Substitutions in a minibinder against a Micromonas fibrillin-domain protein

The target is a plastid lipid-associated protein/fibrillin conserved domain-containing protein from Micromonas, possibly just one domain of it: MALERSVAGTDKGLTCTDAQRAAIEDAIARLEALNPTAVPSDSLALEGAWEVTYSNAPPPSNGSLGPFKGTAYQEINLADGTYVNRLTVPPNDWLGARLRADWTRVDDTLWLVTFRDVTVSVLGFDLFTKAFDEETTRVWEHSFVSETHRVVRAARTMEGLRREGARGRAAVAGDDDDCVFTMRRVGAGG

The starting binder has 64 residues: MSLSEILEFARALIRFLKKFDEDEDDDEDEDDDDDDDDDDSSEIRRMMRSVMRDLFRWVFYYDR

The site is a largely hydrophobic set of strands and loops. Binder helix 1 lies along target W94, V122, L123 and F128. After an acidic linker, helix 2 meets the target loop from P58 to F68 and strand residues such as L99 and V118, and a short tail reaches target R138. All structures and binding changes here are a model's predictions, not experimental observations. Each mutant is made from, and compared with, the best design so far, called the baseline.

1. With M47Y and W58M, computed binding goes down, and the baseline stays. Binder W58 spans target P60, N85, A97, L99 and V118 and hydrogen-bonds to target S61. Methionine keeps some of that packing but loses P60, N85 and the hydrogen bond, suggesting that the large indole ring is useful. However, binder Y47 also loses target F68 and the pose shifts, so the cause is not isolated.

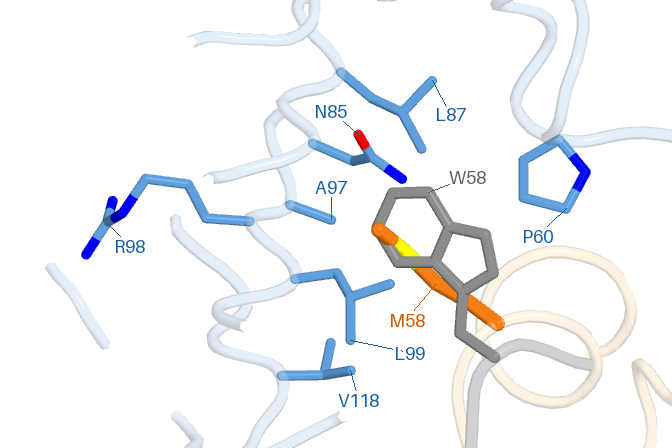
W58M near target P60, N85, L99 and V118, with the old side chain gray, the new one orange and target residues blue. Only one of the repeated predictions is pictured each time, with dashes for its possible hydrogen bonds; a bond that most other predictions lack is treated as absent in the text.

2. L7M with R64L is predicted to be neutral and is not kept. Methionine touches target L123 just as leucine does. At the binder's C-terminus, L64 trades a backbone hydrogen bond to target R156 for ones to Y83 and N85, and packs against W140, F181 and M183. Losses elsewhere, including the bond from binder W58 to target S61, may offset these gains.

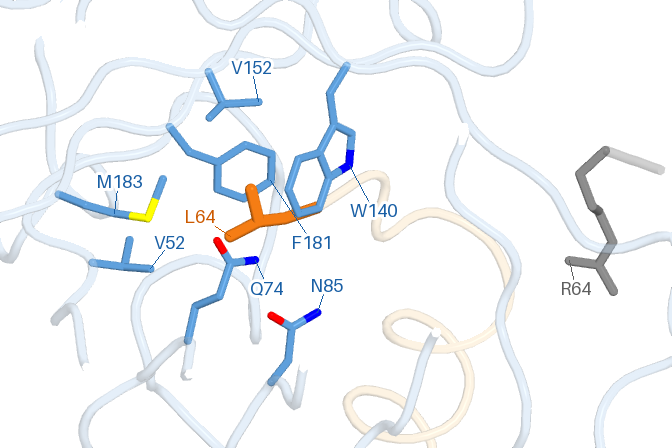
R64L near target W140, F181 and M183, with the old binder laid onto the new pose.

3. The mutant carrying L7R, V51T and Y61D scores level with the baseline, which stands. Binder R7 only grazes target L123, threonine loosens the helix 2 contact with target L65 and F68, and binder D61 loses tyrosine's hold on target R138. Since the model tolerates all this, these contacts probably contribute little in this pose.

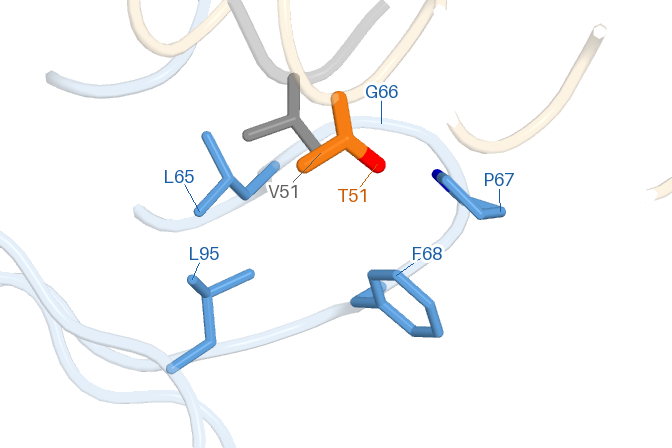
V51T beside target L65, G66, P67, F68 and L95.

4. V59I and R64F make the design more likely to bind, by the model, and this mutant becomes the baseline. Binder I59 keeps valine's contact with target V118 but loses K130, while binder F64 finds no stable partner. The pose shifts, giving helix 1 new contacts with target W94, L95 and L123. That repositioning may matter, but the substituted residues' own contacts do not explain the gain.

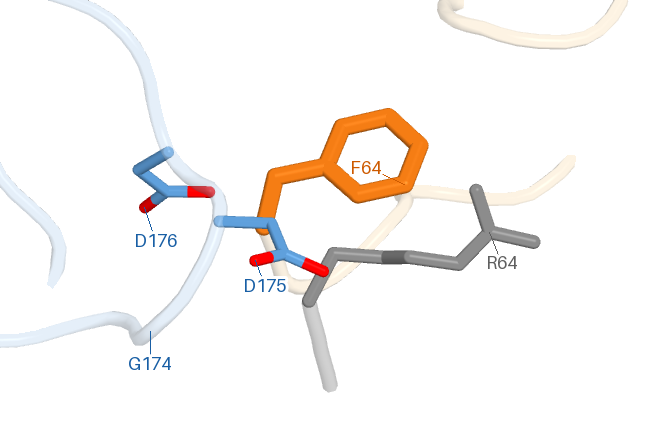
R64F with target G174, D175 and D176, the old binder laid onto the new pose.

5. Predicted affinity decreases with R57L and W58V, so neither is retained. Leucine gives up arginine's packing on target P58 and P59 and its hydrogen bond to the P59 backbone. Valine reaches only target P60 and V118, leaving much of tryptophan's footprint empty. As in mutant 1, a smaller residue at binder position 58 accompanies a loss, though again it does not change alone.

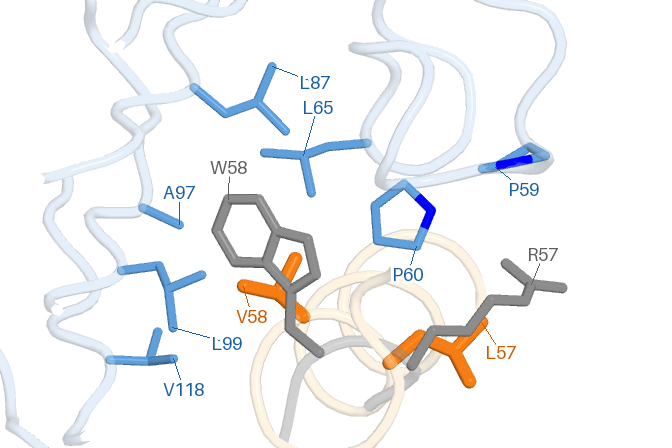
W58V and R57L among target P59, P60, L99 and V118.

6. The pair V51T and Y62P is predicted to be beneficial and joins the baseline. In the binder's tail, Y62 touches only target P58, whereas proline nestles against target L99, F115, F132 and T136 and makes a backbone hydrogen bond to R138. Its compact, rigid ring may fit this hydrophobic patch while steadying the tail. Binder T51 keeps only target L65, which makes proline the likelier source of the gain.

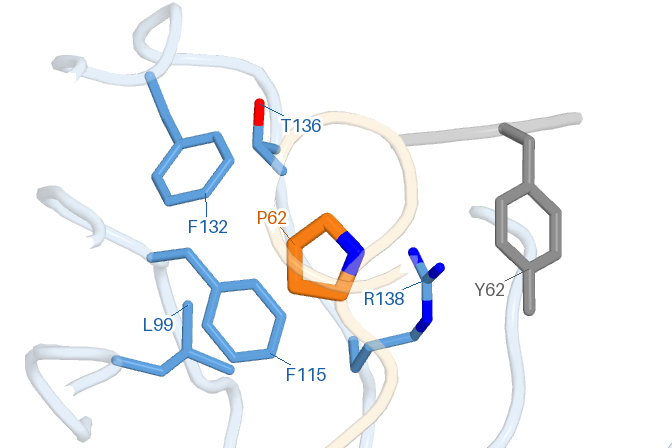
Y62P against target L99, F115, F132, T136 and R138, with the old binder laid onto the new pose.

7. D40V and M47Q leave computed binding about where it is, and the baseline is unchanged. Binder position 40, in the linker, has no lasting target contact as either residue. On helix 2, glutamine keeps target P67 but loses F68, so methionine's extra hydrophobic contact appears dispensable.

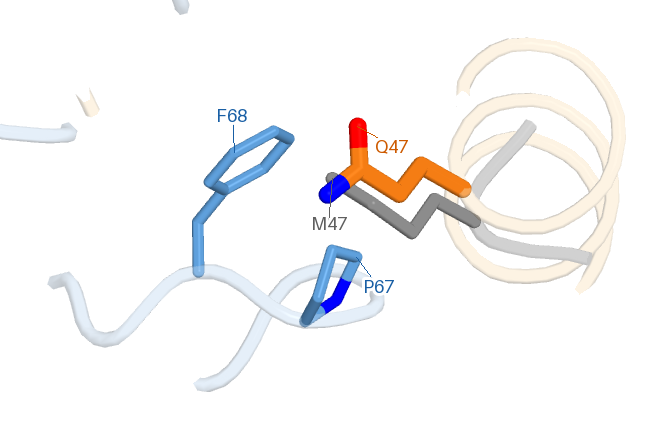
M47Q next to target P67 and F68.

8. For K18R with Y61D, the model predicts little change, and neither is adopted. Binder K18 merely brushes target L127, and arginine makes no stable contact. Binder D61 now forms salt bridges with target R138 and R156, unlike in mutant 3. The charges are complementary, but the cost of stripping water from them may cancel the benefit.

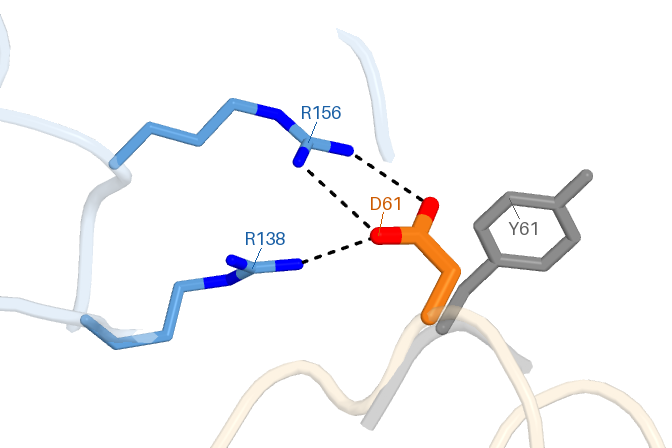
Y61D with target R138 and R156.

9. Combining I6M, F20L and M47Q gives a mutant that scores below the baseline and is dropped. On helix 1, I6 sits against target P91 and W94, while methionine holds only W94. Binder L20 preserves the contact with target F128, and Q47 again loses target F68. Because M47Q is tolerated in mutant 7, suspicion falls on the helix 1 substitutions, especially the flexible methionine replacing a branched side chain.

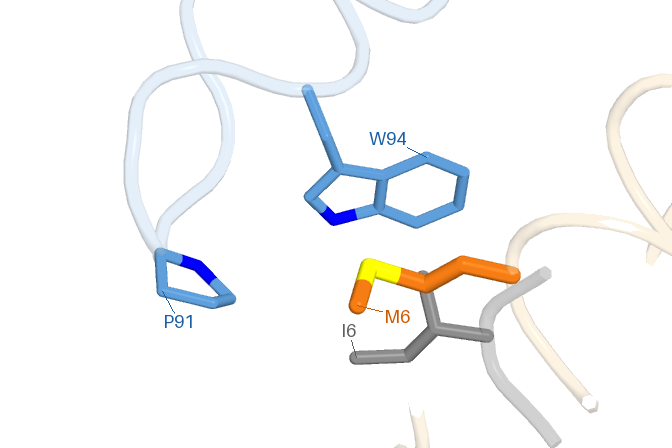
I6M beside target P91 and W94.

10. Predicted affinity increases with F20L, D21Q and S50A, and all three are carried forward. Binder L20 and Q21 both stay on target F128, and the longer glutamine adds a hydrogen bond to the target T129 backbone. Binder L17 and E24 also close in on F128, with E24 reaching target K130. Binder A50, like serine, only skims target G66 and P67. Alanine and glutamine favor helices more than the residues they replace, so both helix stability and packing may contribute.

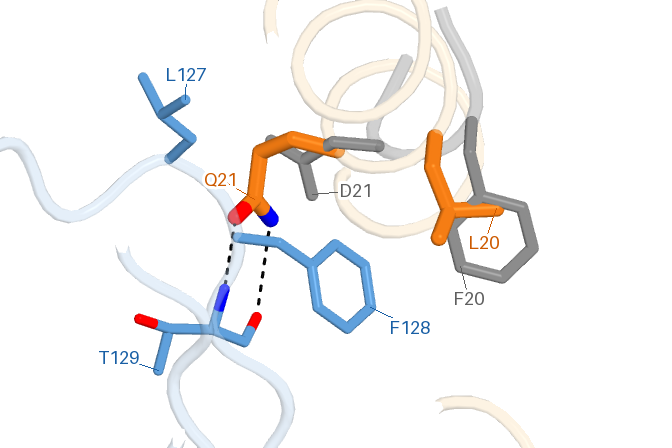
D21Q and F20L near target L127, F128 and T129.

11. With D54M and I59L, computed binding goes down sharply, and the baseline holds. Binder D54 hydrogen-bonds to the backbone of target G66; methionine packs against the same loop but loses that bond. Binder I59, which in this baseline touches target V118 and F128 and makes a backbone hydrogen bond to K130, keeps only V118 as leucine. Either loss could be responsible, and a new salt bridge from binder E24 to target K130 does not compensate.

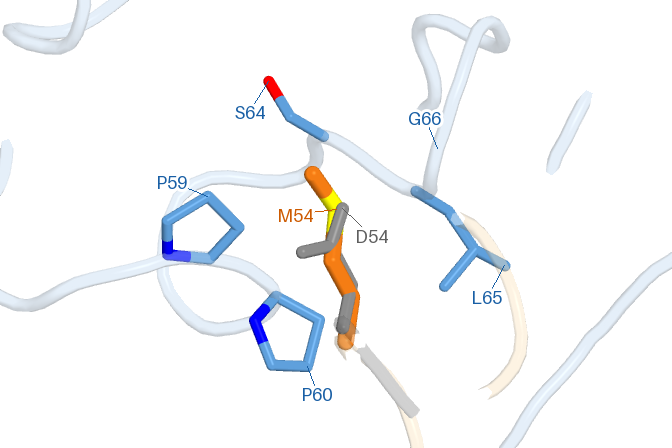
D54M against target P59, P60, S64, L65 and G66.

12. The mutant with L17I, D63N and F64L is much less likely to bind, by the model, and is set aside. In this baseline, binder F64 occupies a pocket lined by target V52, Q74, N85, F181 and M183. Leucine stays nearby but loses V52 and Q74, suggesting that the aromatic ring fits better. Binder N63 keeps aspartate's hydrogen bond to target S61. On helix 1, I17 loses target V120, and neighboring L20 and Q21 lose their respective holds on target F128 and T129, so the damage may come from both regions.

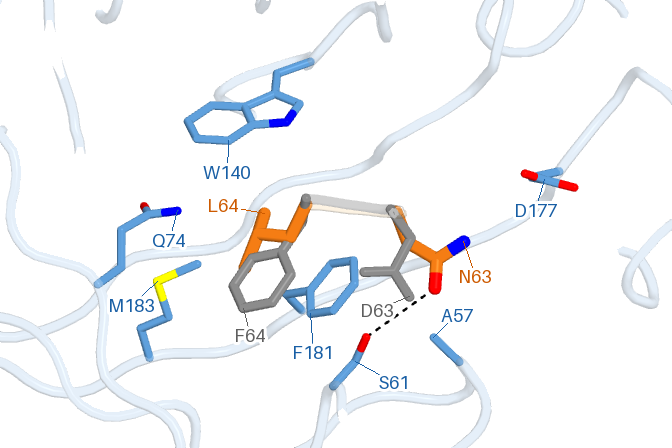
F64L and D63N among target S61, Q74, W140, F181 and M183.

13. L7Y, T51I and P62A together are predicted to be deleterious and are not kept. Binder Y7 still rests on target L123, and I51 adds a contact with target F68. Binder A62 retains the backbone hydrogen bond to target R138 but no longer reaches L99 or T136. This fits the inference from mutant 6 that proline's shape and rigidity suit the patch, although the substitution is not tested alone.

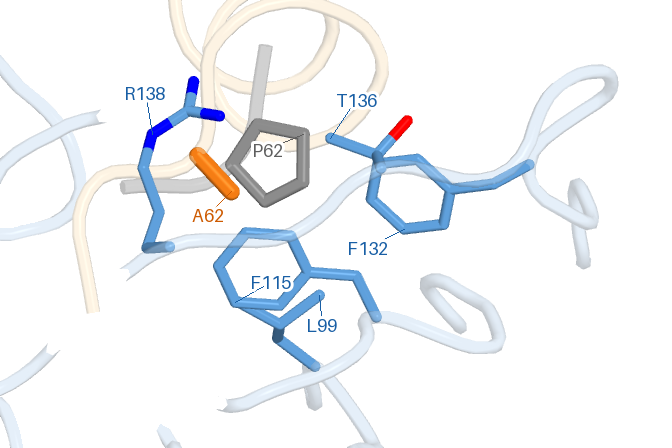
P62A near target L99, F115, F132, T136 and R138.

14. Predicted affinity decreases for I6M with F60P, leaving the baseline in place. Methionine loses target P91, as in mutant 9. At the end of helix 2, proline gives up phenylalanine's packing on target K130, and binder W58 slips off target N85 and L87. Proline lacks the backbone NH needed for helical hydrogen bonding, so it may distort this turn.

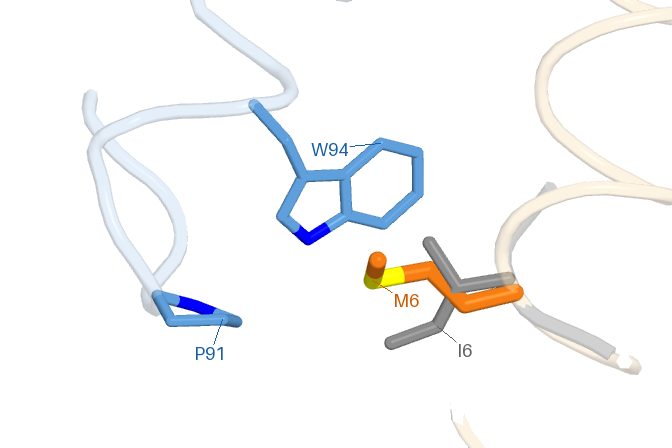
I6M with target P91 and W94.

15. L17M, E24Q and D54G give a mutant that scores far below the baseline and is discarded. Binder M17 keeps target F128 but loses V120 and L127, and Q24 lets go of target F128 and K130. Glycine at binder position 54 removes the hydrogen bond to target G66 and most of the packing there, and may loosen helix 2. Positions 17 and 54 have each appeared in an earlier large predicted loss, so both may matter.

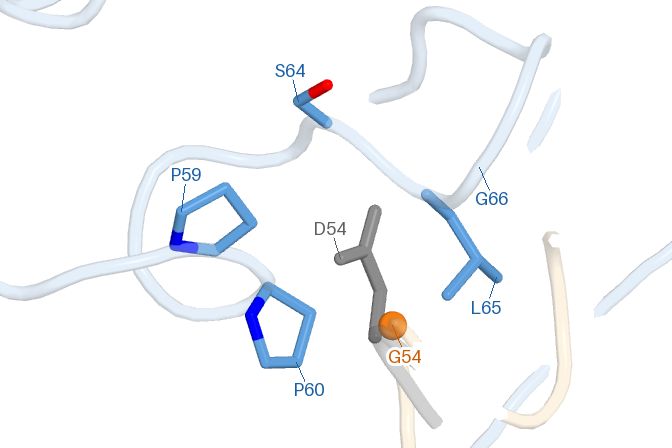
D54G beside target P59, P60, S64, L65 and G66.

The best design is mutant 10, which carries F20L, D21Q, S50A, V51T, V59I, Y62P and R64F. It has a confidently modelled interface and scores far above the starting binder: MSLSEILEFARALIRFLKKLQEDEDDDEDEDDDDDDDDDDSSEIRRMMRATMRDLFRWIFYPDF

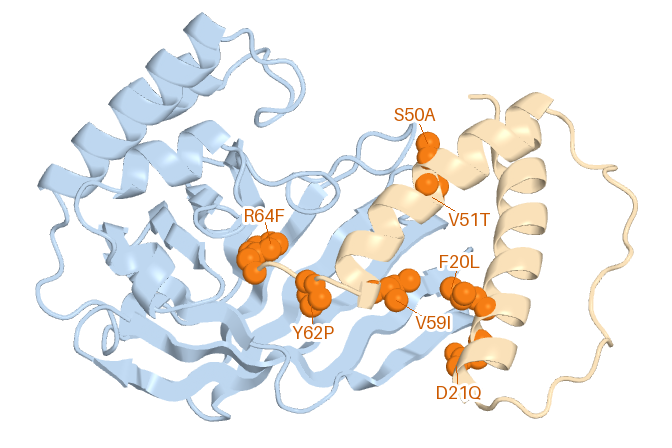
The whole final complex, with the target pale blue, the binder pale orange and the side chains that differ from the start as orange spheres.

The predictions favor hydrophobic side chains of particular shapes, supported by hydrogen bonds to the target backbone. Since substitutions always come in groups, each preference is an inference. On binder helix 1, they favor I6 against target P91 and W94, L17 against target V120, L127 and F128, and Q21 reaching target T129. On helix 2, they favor D54 bonding to target G66, a large W58 spanning target P60 and the strands, and I59 on target V118 and F128. In the tail, they favor a compact P62 by target F115 and F132, and an aromatic F64 by target V52, F181 and M183.

Binder positions 7, 18, 40, 47 and 61 look more permissive. The predictions argue against shrinking W58, P62 or F64, replacing D54 with a residue that loses its hydrogen bond, putting proline in helix 2, or assuming that similar hydrophobic residues are interchangeable at positions 6, 17 and 59.